Changing a minibinder's side chains against PhoU

The target was the phosphate-specific transport system accessory protein PhoU, from Bacillota.

Target sequence: MRHKFEDQLQELKKKIVEMSVLVEKALEQAMESLKNRDMALAEKVVSDDGLINDSEQDIELLCTHLVATQQPFASDLRNIVASYKIISSLERMGDLSVDIAKVSLRIGPDPLIKPLIDMPKMAEIAIQMMRTAVQAFIYEDIELARSLAETDHKVDHYYKLIFNELNEMMAQDSAISGQAVYLLLATRYIERIGDYCTNIGEEVIYMQLGVRENLNK

Starting binder sequence: MSIDEKIDEAAEKIPSKEAKRALRMIREYFDGGDVDLWDVIEAIFEVDDPSELSSLVSLLLEVLKEKRQ

Predicted structure:
């Protein structure tokens, strides 16, 4: 009984890592589609959203099954409850990644008003934050969870830089405003993905210490 | 549907405080008031809810399309 439960708990952790890889891929591909004007890739990201949603549902069912059938100890129950919250955050990051791909589709195949330099860097930081957040949960690593606050400040810094740059460009040339506003929207979605990563870190800290630390300052 | 009607419809959905401010700024900008595009964009991007944000962006883009000559 205990060995079977521990095997299923390891399977739960594996599924969460696999779900996070799907979300990372969605963000990578959404950004690649926008940077390179690859409309087929953007369509693929949108159509693949079902894989992320299916992964979330599968994990939810496993969590419910474990609680209902296995009588988990208090520490294992805390991990299962945290798993519900973490996969909800991952699914929302997946939705935001799909929304970036939809922005790419709305801009269309036309050349961008500028080459994307800072936005891909911002997205790469958000991807590293996803990896860090999931690792912090899997290994119950409070210091790794706390490190998300510093990296989120880098995401926020890129957000402000891009926001100001695009607004100054629009002030100088109103003809680019349509695409510039779409690029601002995509940038905002990346910033929100960073916020969900810090929310995962906050859950890890709360699960271990019973205090709510604000990592989004 | 006219821009004015779209703004009114959005306001009737009982939006967040930030979204209500952004809607007021969009209307003032559309009407030729003393609000520039930068101010409107800043107000829109203070909105946290992704659905409200996306709707406000879509509305702004329609306003920009109508004001272009």
């Amino acid at each position: 009984m205990r060995h079977k439960f521990e095997d299923q708990l390891q399977e739960l952790k594996k599924k969460i890592v696999e779900m996070s890889v799907l979300v990372e891929k969605a963000l990578e591909q959404a950004m690649e589609s926008l940077k390179n004007r690859d409309m087929a890739l953007a369509e693929k990201v949108v159509s693949d959203d079902g894989l992320i949603n299916d992964s979330e549902q599968d994990i939810e069912l496993l969590c419910t099954h474990l609680v209902a059938t296995q009588q988990p100890f208090a520490s294992d129950l805390r991990n299962i409850v945290a798993s519900y919250k973490i996969i909800s955050s991952l699914e929302r990051m997946g939705d935001l990644s799909v929304d970036i791909a939809k922005v790419s589709l709305r801009i269309g195949p036309d050349p961008l008003i500028k080459p994307l330099i800072d936005m891909p860097k911002m997205a790469e930081i958000a991807i590293q934050m996803m990896r860090t957040a999931v690792q912090a949960f899997i290994y119950e690593d409070i210091e790794l969870a706390r490190s998300l606050a510093e990296t989120d400040h880098k995401v926020d810094h890129y957000y402000k830089l891009i926001f100001n740059e695009l607004n100054e460009m629009m002030a100088q040339d109103s003809a680019i405003s349509g695409q510039a506003v779409y690029l601002l929207l995509a940038t905002r979605y990346i910033e929100r993905i960073g916020d969900y990563c810090t929310n995962i870190g906050e859950e890890v800290i709360y699960m271990q210490l019973g205090v709510r630390e604000n990592l989004n300052k | 549907m006219s821009i004015d009607e779209k703004i009114d419809e959005a306001a009737e959905k009982i939006p967040s405080k930030e979204a209500k401010r952004a809607l007021r700024m969009i209307r003032e900008y559309f009407d030729g008031g003393d609000v520039d595009l930068w101010d409107v964009i800043e107000a829109i991007f203070e909105v946290d809810d992704p659905s409200e944000l996306s709707s406000l962006v879509s509305l702004l883009l329609e306003v920009l399309k109508e004001k272009r000559q």

All structures and effects on binding described here came from computational prediction, and none was measured in a laboratory.

Carrying L53F, the first mutant was predicted to bind worse than the starting design, which served as the baseline. Leu53, on the binder's fourth helix, had rested against the target's Leu185 and Arg188. With phenylalanine there, the binder could not be placed reliably, so its new contacts were unknown. A broad, rigid ring may have fitted poorly where leucine had sat.

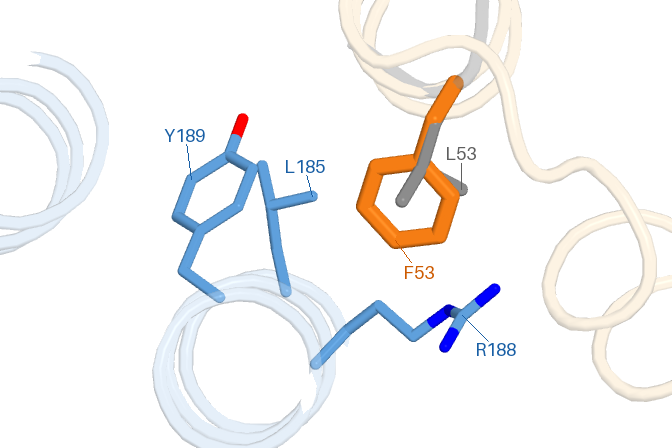
L53F laid onto the baseline pose, with the old side chain in gray, the new one in orange, and target residues Leu185, Arg188 and Tyr189 in blue. In every panel, a dashed line is a polar contact in that particular model; the text goes by what most predictions agree on, which may be fewer bonds.

For V57A, the computed verdict on binding was unfavorable. The binder's Val57, one turn along the same helix, had touched the target's Val181 and Leu185, whereas the mutant had no dependable bound arrangement. Alanine was probably too short to cover these nonpolar side chains.

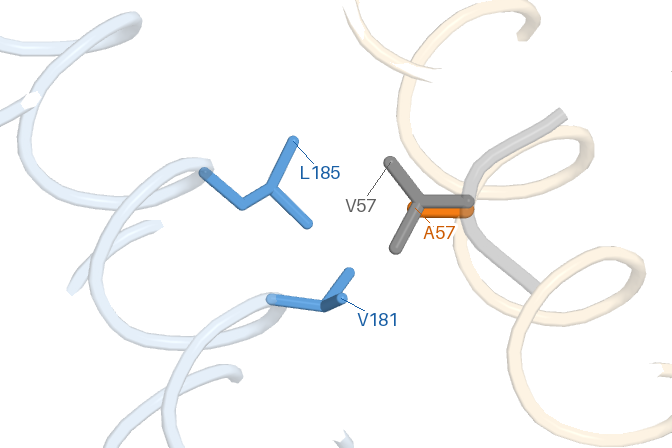
V57A beside target residues Val181 and Leu185.

When F45M and L53Q were made together, predicted binding went down. Phe45, on the binder's third helix, had lain against the target's Phe163, Leu184, Leu185 and Arg188, sharing the latter pair with the binder's Leu53. The mutant's position on the target was uncertain. Trading a ring for a flexible chain and leucine for a polar amide could each have weakened this hydrophobic cluster.

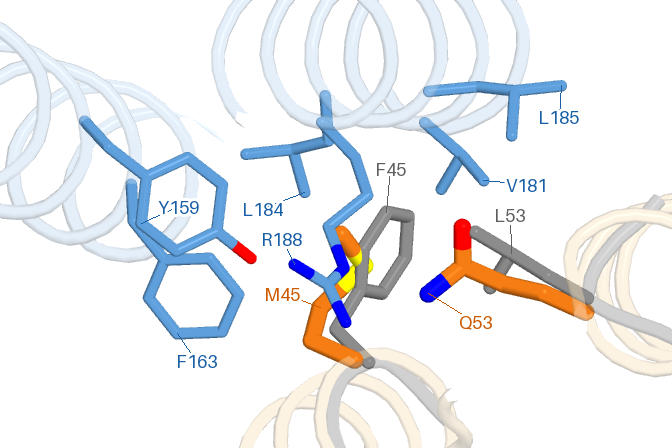
F45M and L53Q laid onto the baseline pose, near target residues Phe163, Leu184, Leu185 and Arg188.

With F45N alone, the binder was expected to bind worse than the baseline. Again no trustworthy complex emerged. Small, polar asparagine was presumably a poor substitute for a ring that had reached from the target's Phe163 to Leu185.

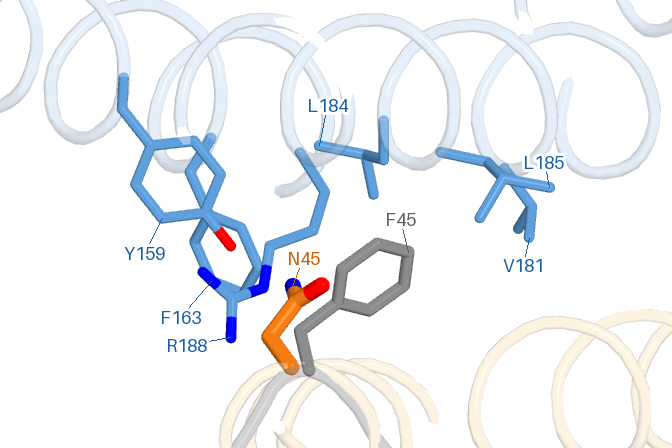
F45N laid onto the baseline pose, near target residues Phe163, Leu184, Leu185 and Arg188.

The modelled verdict on L61V was strongly favorable. Leu61, on the binder's fourth helix, had contacted the target's Gly178, Val181 and Tyr182. Valine retained only Tyr182, but the binder's Val57 now reached that tyrosine too. The shorter side chain may have let the helix settle more comfortably, a reminder that a residue with more contacts need not be a better fit. This mutant became the baseline.

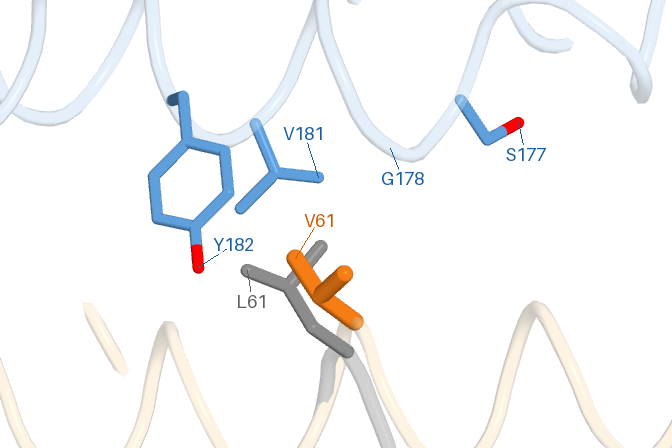
L61V beside target residues Gly178, Val181 and Tyr182.

Once S58D was added, predicted binding went up. Ser58, also on the binder's fourth helix, had only grazed the target's Arg106 and Tyr182. Aspartate formed a salt bridge with the arginine and a hydrogen bond with the tyrosine, while the binder's Pro50 gained contact with the target's Leu96. A carboxylate can both pair with a positive charge and accept a hydrogen bond, which likely explained the gain. S58D joined L61V in the baseline.

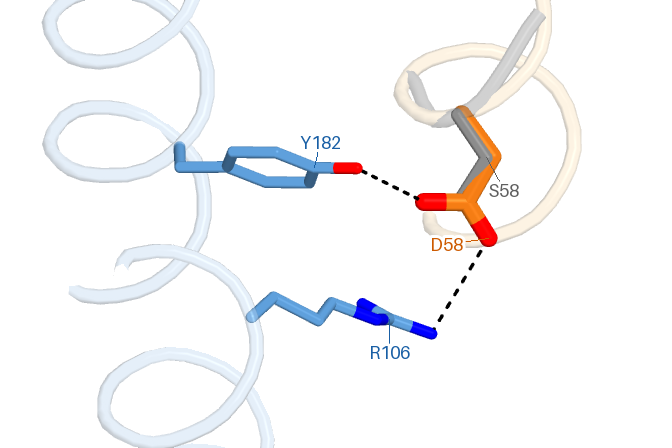
S58D beside target residues Arg106 and Tyr182.

Bearing S54N and V61D, the binder was predicted to bind far worse than the baseline. Ser54, on its fourth helix, had hydrogen-bonded to the target's Arg106, and asparagine bonded to the target's Tyr189 instead. The binder's Asp61 still touched the target's Tyr182, but its Pro50 and Leu53 parted from the target's Leu96 and Arg188, respectively. Extra bulk at position 54 or a charge in valine's nonpolar place could have been responsible.

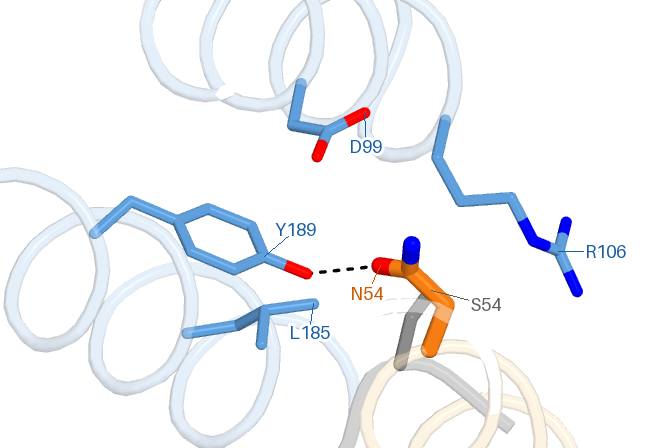
S54N among target residues Asp99, Arg106, Leu185 and Tyr189.

For S54K alone, the predicted verdict was strongly unfavorable. Lysine gave up serine's hydrogen bond to the target's Arg106 and put a positive charge near that arginine. The binder's Pro50 also lost the target's Leu96. Repulsion was a likely cause, perhaps compounded by lysine's length.

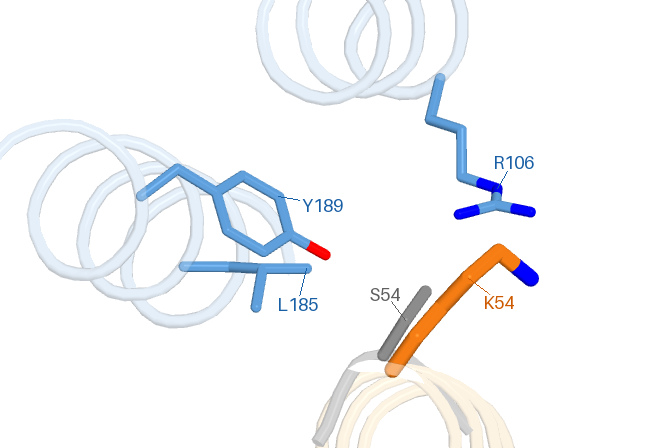
S54K beside target residues Arg106, Leu185 and Tyr189.

When I41L and F45L were made in the third helix, computed binding fell steeply. The binder's Ile41 had touched the target's Phe163, Asn167 and Met170, and leucine kept Phe163 but exchanged the others for Val181 and Leu184. The binder's Leu45 held on to the target's Phe163 and Arg188, adding a backbone hydrogen bond to the latter, but lost Leu184 and Leu185.

Elsewhere, some contacts formed and others broke, including a salt bridge from the binder's Asp48 to the target's Arg188. Both changes preserved hydrophobic character, so side-chain shape seemed to matter here, although neither could be blamed alone.

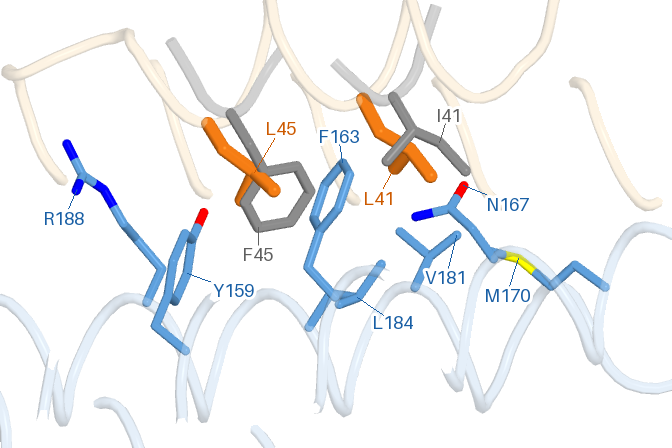
I41L and F45L among target residues Phe163, Asn167, Met170, Val181, Leu184 and Arg188.

Carrying V61I and L64Y, the binder was modelled as binding far worse than the baseline. On its fourth helix, Val61 had met the target's Tyr182, and Leu64 the target's Ser177. The mutant could not be positioned with confidence. Both changes added bulk, and either might have held the helix away from the target.

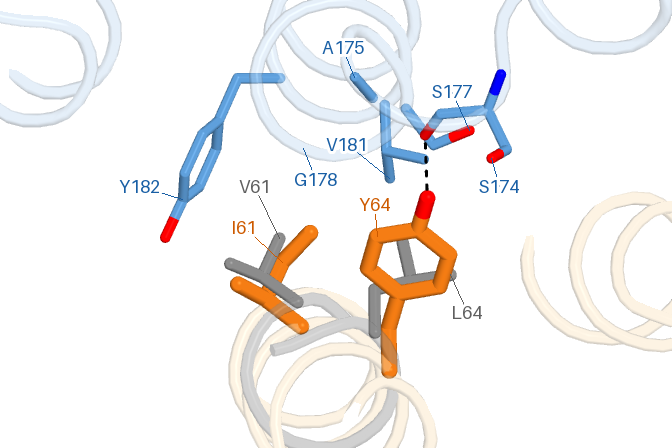
V61I and L64Y near target residues Ser177, Gly178, Val181 and Tyr182.

The computed verdict on E42P with L64E was unfavorable. Glu42, on the binder's third helix, had leaned on the target's Phe163, whereas proline made no lasting contact. The binder's Glu64 touched the target's Ser177, as leucine had. Among other shifts, the binder's Trp38 left the target's Glu168 and gained Met170 and Ala171. Proline lacks the backbone hydrogen that helices use for bonding and may have distorted this one, though the new charge at position 64 could also have contributed.

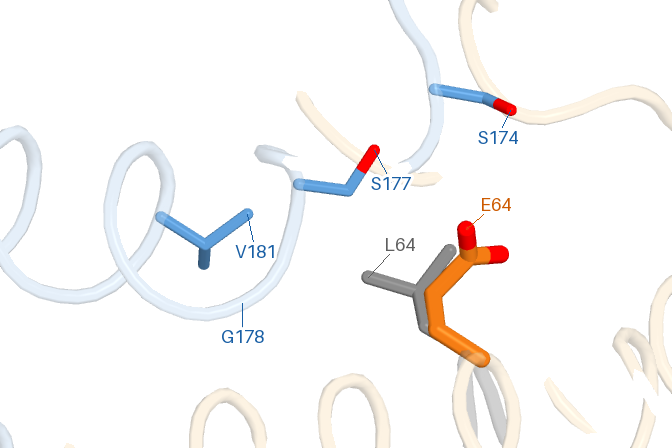
L64E beside target residues Ser174, Ser177, Gly178 and Val181.

When V61L restored the original leucine, predicted binding went down. Leucine again contacted the target's Gly178 and Val181 as well as Tyr182, but the binder's Pro50 and Leu64 lost the target's Leu96 and Ser177, respectively. This supported the idea that a longer residue here gained local contact at the expense of the rest of the helix. Valine stayed.

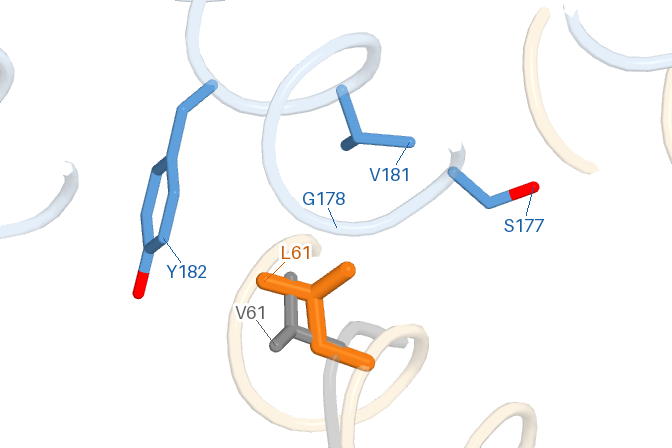
V61L beside target residues Ser177, Gly178, Val181 and Tyr182.

With S54Y and V61Y, the binder was expected to bind far worse than the baseline. The original serine had bonded to the target's Arg106 and the valine had touched its Tyr182, but no reliable complex showed what replaced those contacts. Large rings at two positions on the same helix face plausibly caused crowding.

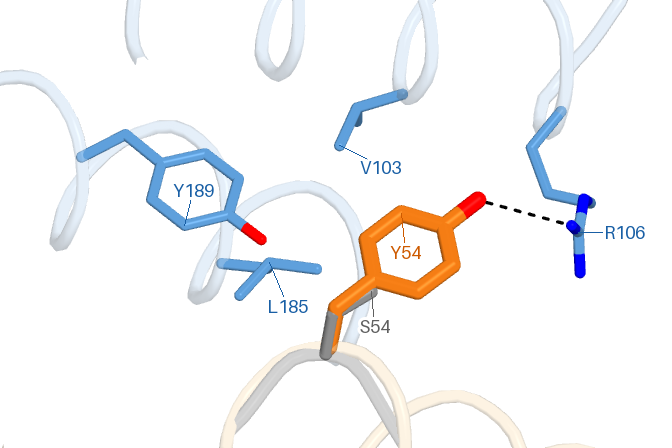
S54Y among target residues Val103, Arg106, Leu185 and Tyr189.

For W38Y with S54A, the predicted verdict was favorable. Trp38, on the binder's third helix, had lain against the target's Asn167 and Glu168, and tyrosine kept Asn167 while trading Glu168 for Phe163. The binder's Ala54 gave up the hydrogen bond to the target's Arg106 and merely brushed its Leu185 and Tyr189. Contact between aromatic residues may have helped, as may alanine's small size and preference for helices, but the two changes were not separated. Both entered the baseline.

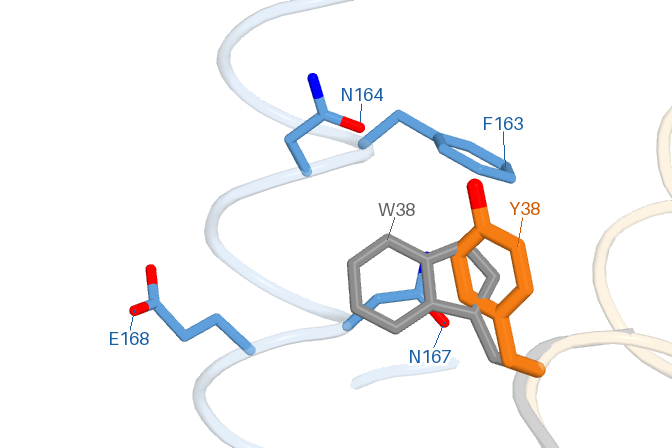
W38Y beside target residues Phe163, Asn164, Asn167 and Glu168.

When D36T was made, computed binding stayed about level. Position 36 lay in a binder loop, where neither aspartate nor threonine kept up any contact with the target. That probably explained the indifference, and the change was not kept.

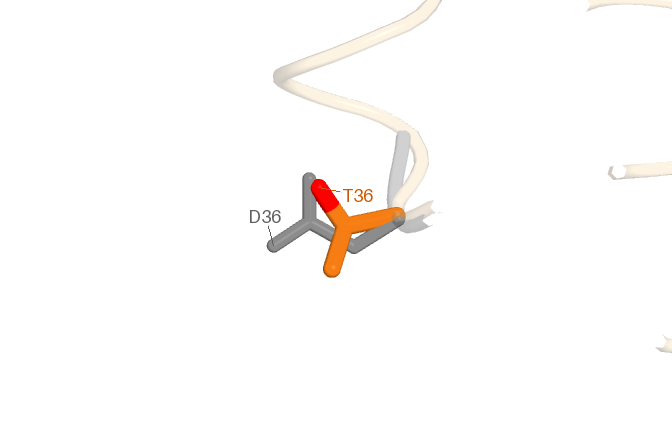
D36T, with no target residue close enough to be drawn.

Carrying Y29F and L53Q, the binder was predicted to bind far worse than the baseline. Position 29, on its second helix, had no persistent target contact before or after. Its Gln53 kept the target's Leu185 but lost Arg188, and among other rearrangements its Tyr38 and Ile41 lost the target's Asn167 and Met170, respectively. A polar amide in the hydrophobic cluster was the likelier cause, although an effect of Y29F on the binder's fold could not be excluded.

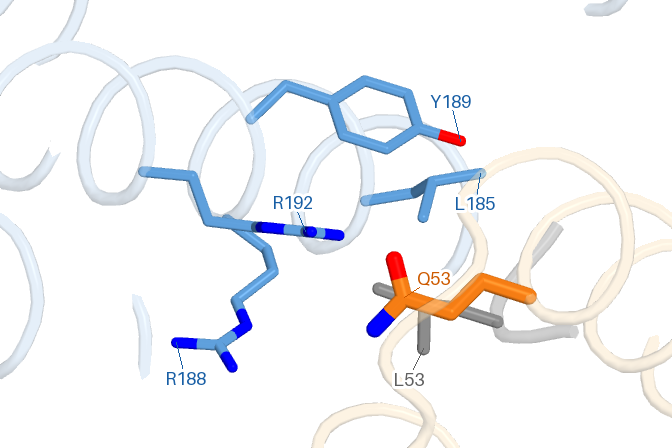
L53Q beside target residues Leu185, Arg188, Tyr189 and Arg192.

The modelled verdict on L23A was neutral. Neither leucine nor alanine at this site on the binder's second helix engaged the target consistently. The binder's Ile41 gained contact with the target's Val181, and its Arg68 formed a hydrogen bond to the backbone of the target's Ala175. The contacts did not explain why these additions brought no clear benefit, and the baseline stood.

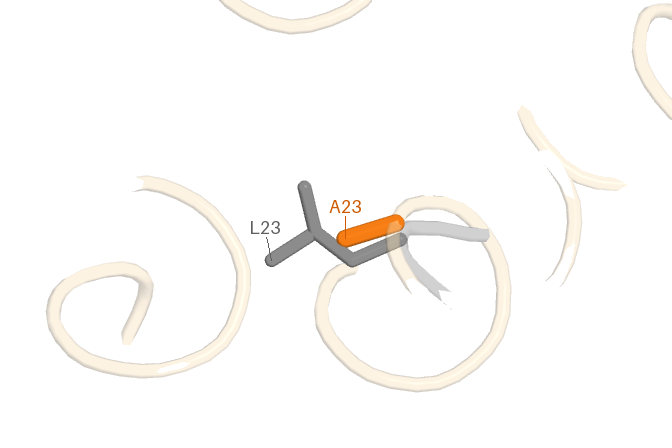
L23A, with no target residue near enough to be shown.

The best design overall therefore carried W38Y, S54A, S58D and L61V. It was predicted to bind far better than the starting design, and its interface was modelled with confidence.

Final binder sequence: MSIDEKIDEAAEKIPSKEAKRALRMIREYFDGGDVDLYDVIEAIFEVDDPSELASLVDLLVEVLKEKRQ

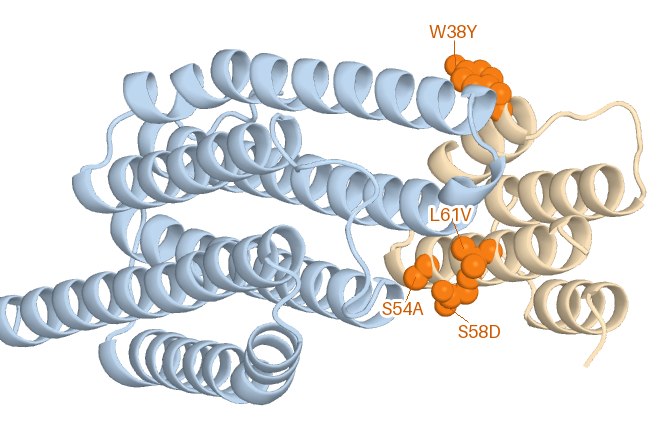
The final complex, with the target in pale blue, the binder in pale orange, and the side chains from W38Y, S54A, S58D and L61V as orange spheres.

Taken together, the predictions favored a binder whose third and fourth helices covered the target's nonpolar surface around Phe163, Val181, Leu184 and Leu185. On the binder, that meant an aromatic Phe45, an aliphatic Leu53 and a branched Val57, each of which outperformed the single replacement tried. Its Tyr38, Ile41 and Glu42 also gathered around the target's Phe163, although they were examined only through paired changes.

Around this core, the predictions favored complementary charge and compact side chains. The clearest preferences on the binder were aspartate at position 58, facing the target's Arg106 and Tyr182, and valine at position 61, against the target's Gly178 and Tyr182. The binder's Asp48, never varied, supplied a further salt bridge, to the target's Arg192 in the final design. Binder position 54 fared best when small, and its hydrogen bond appeared dispensable.

The predictions argued against a positive charge near the target's Arg106 and against polar or undersized residues in the hydrophobic core. They also disfavored extra bulk at binder positions 53, 54 and 61 and, less certainly, proline within the third helix.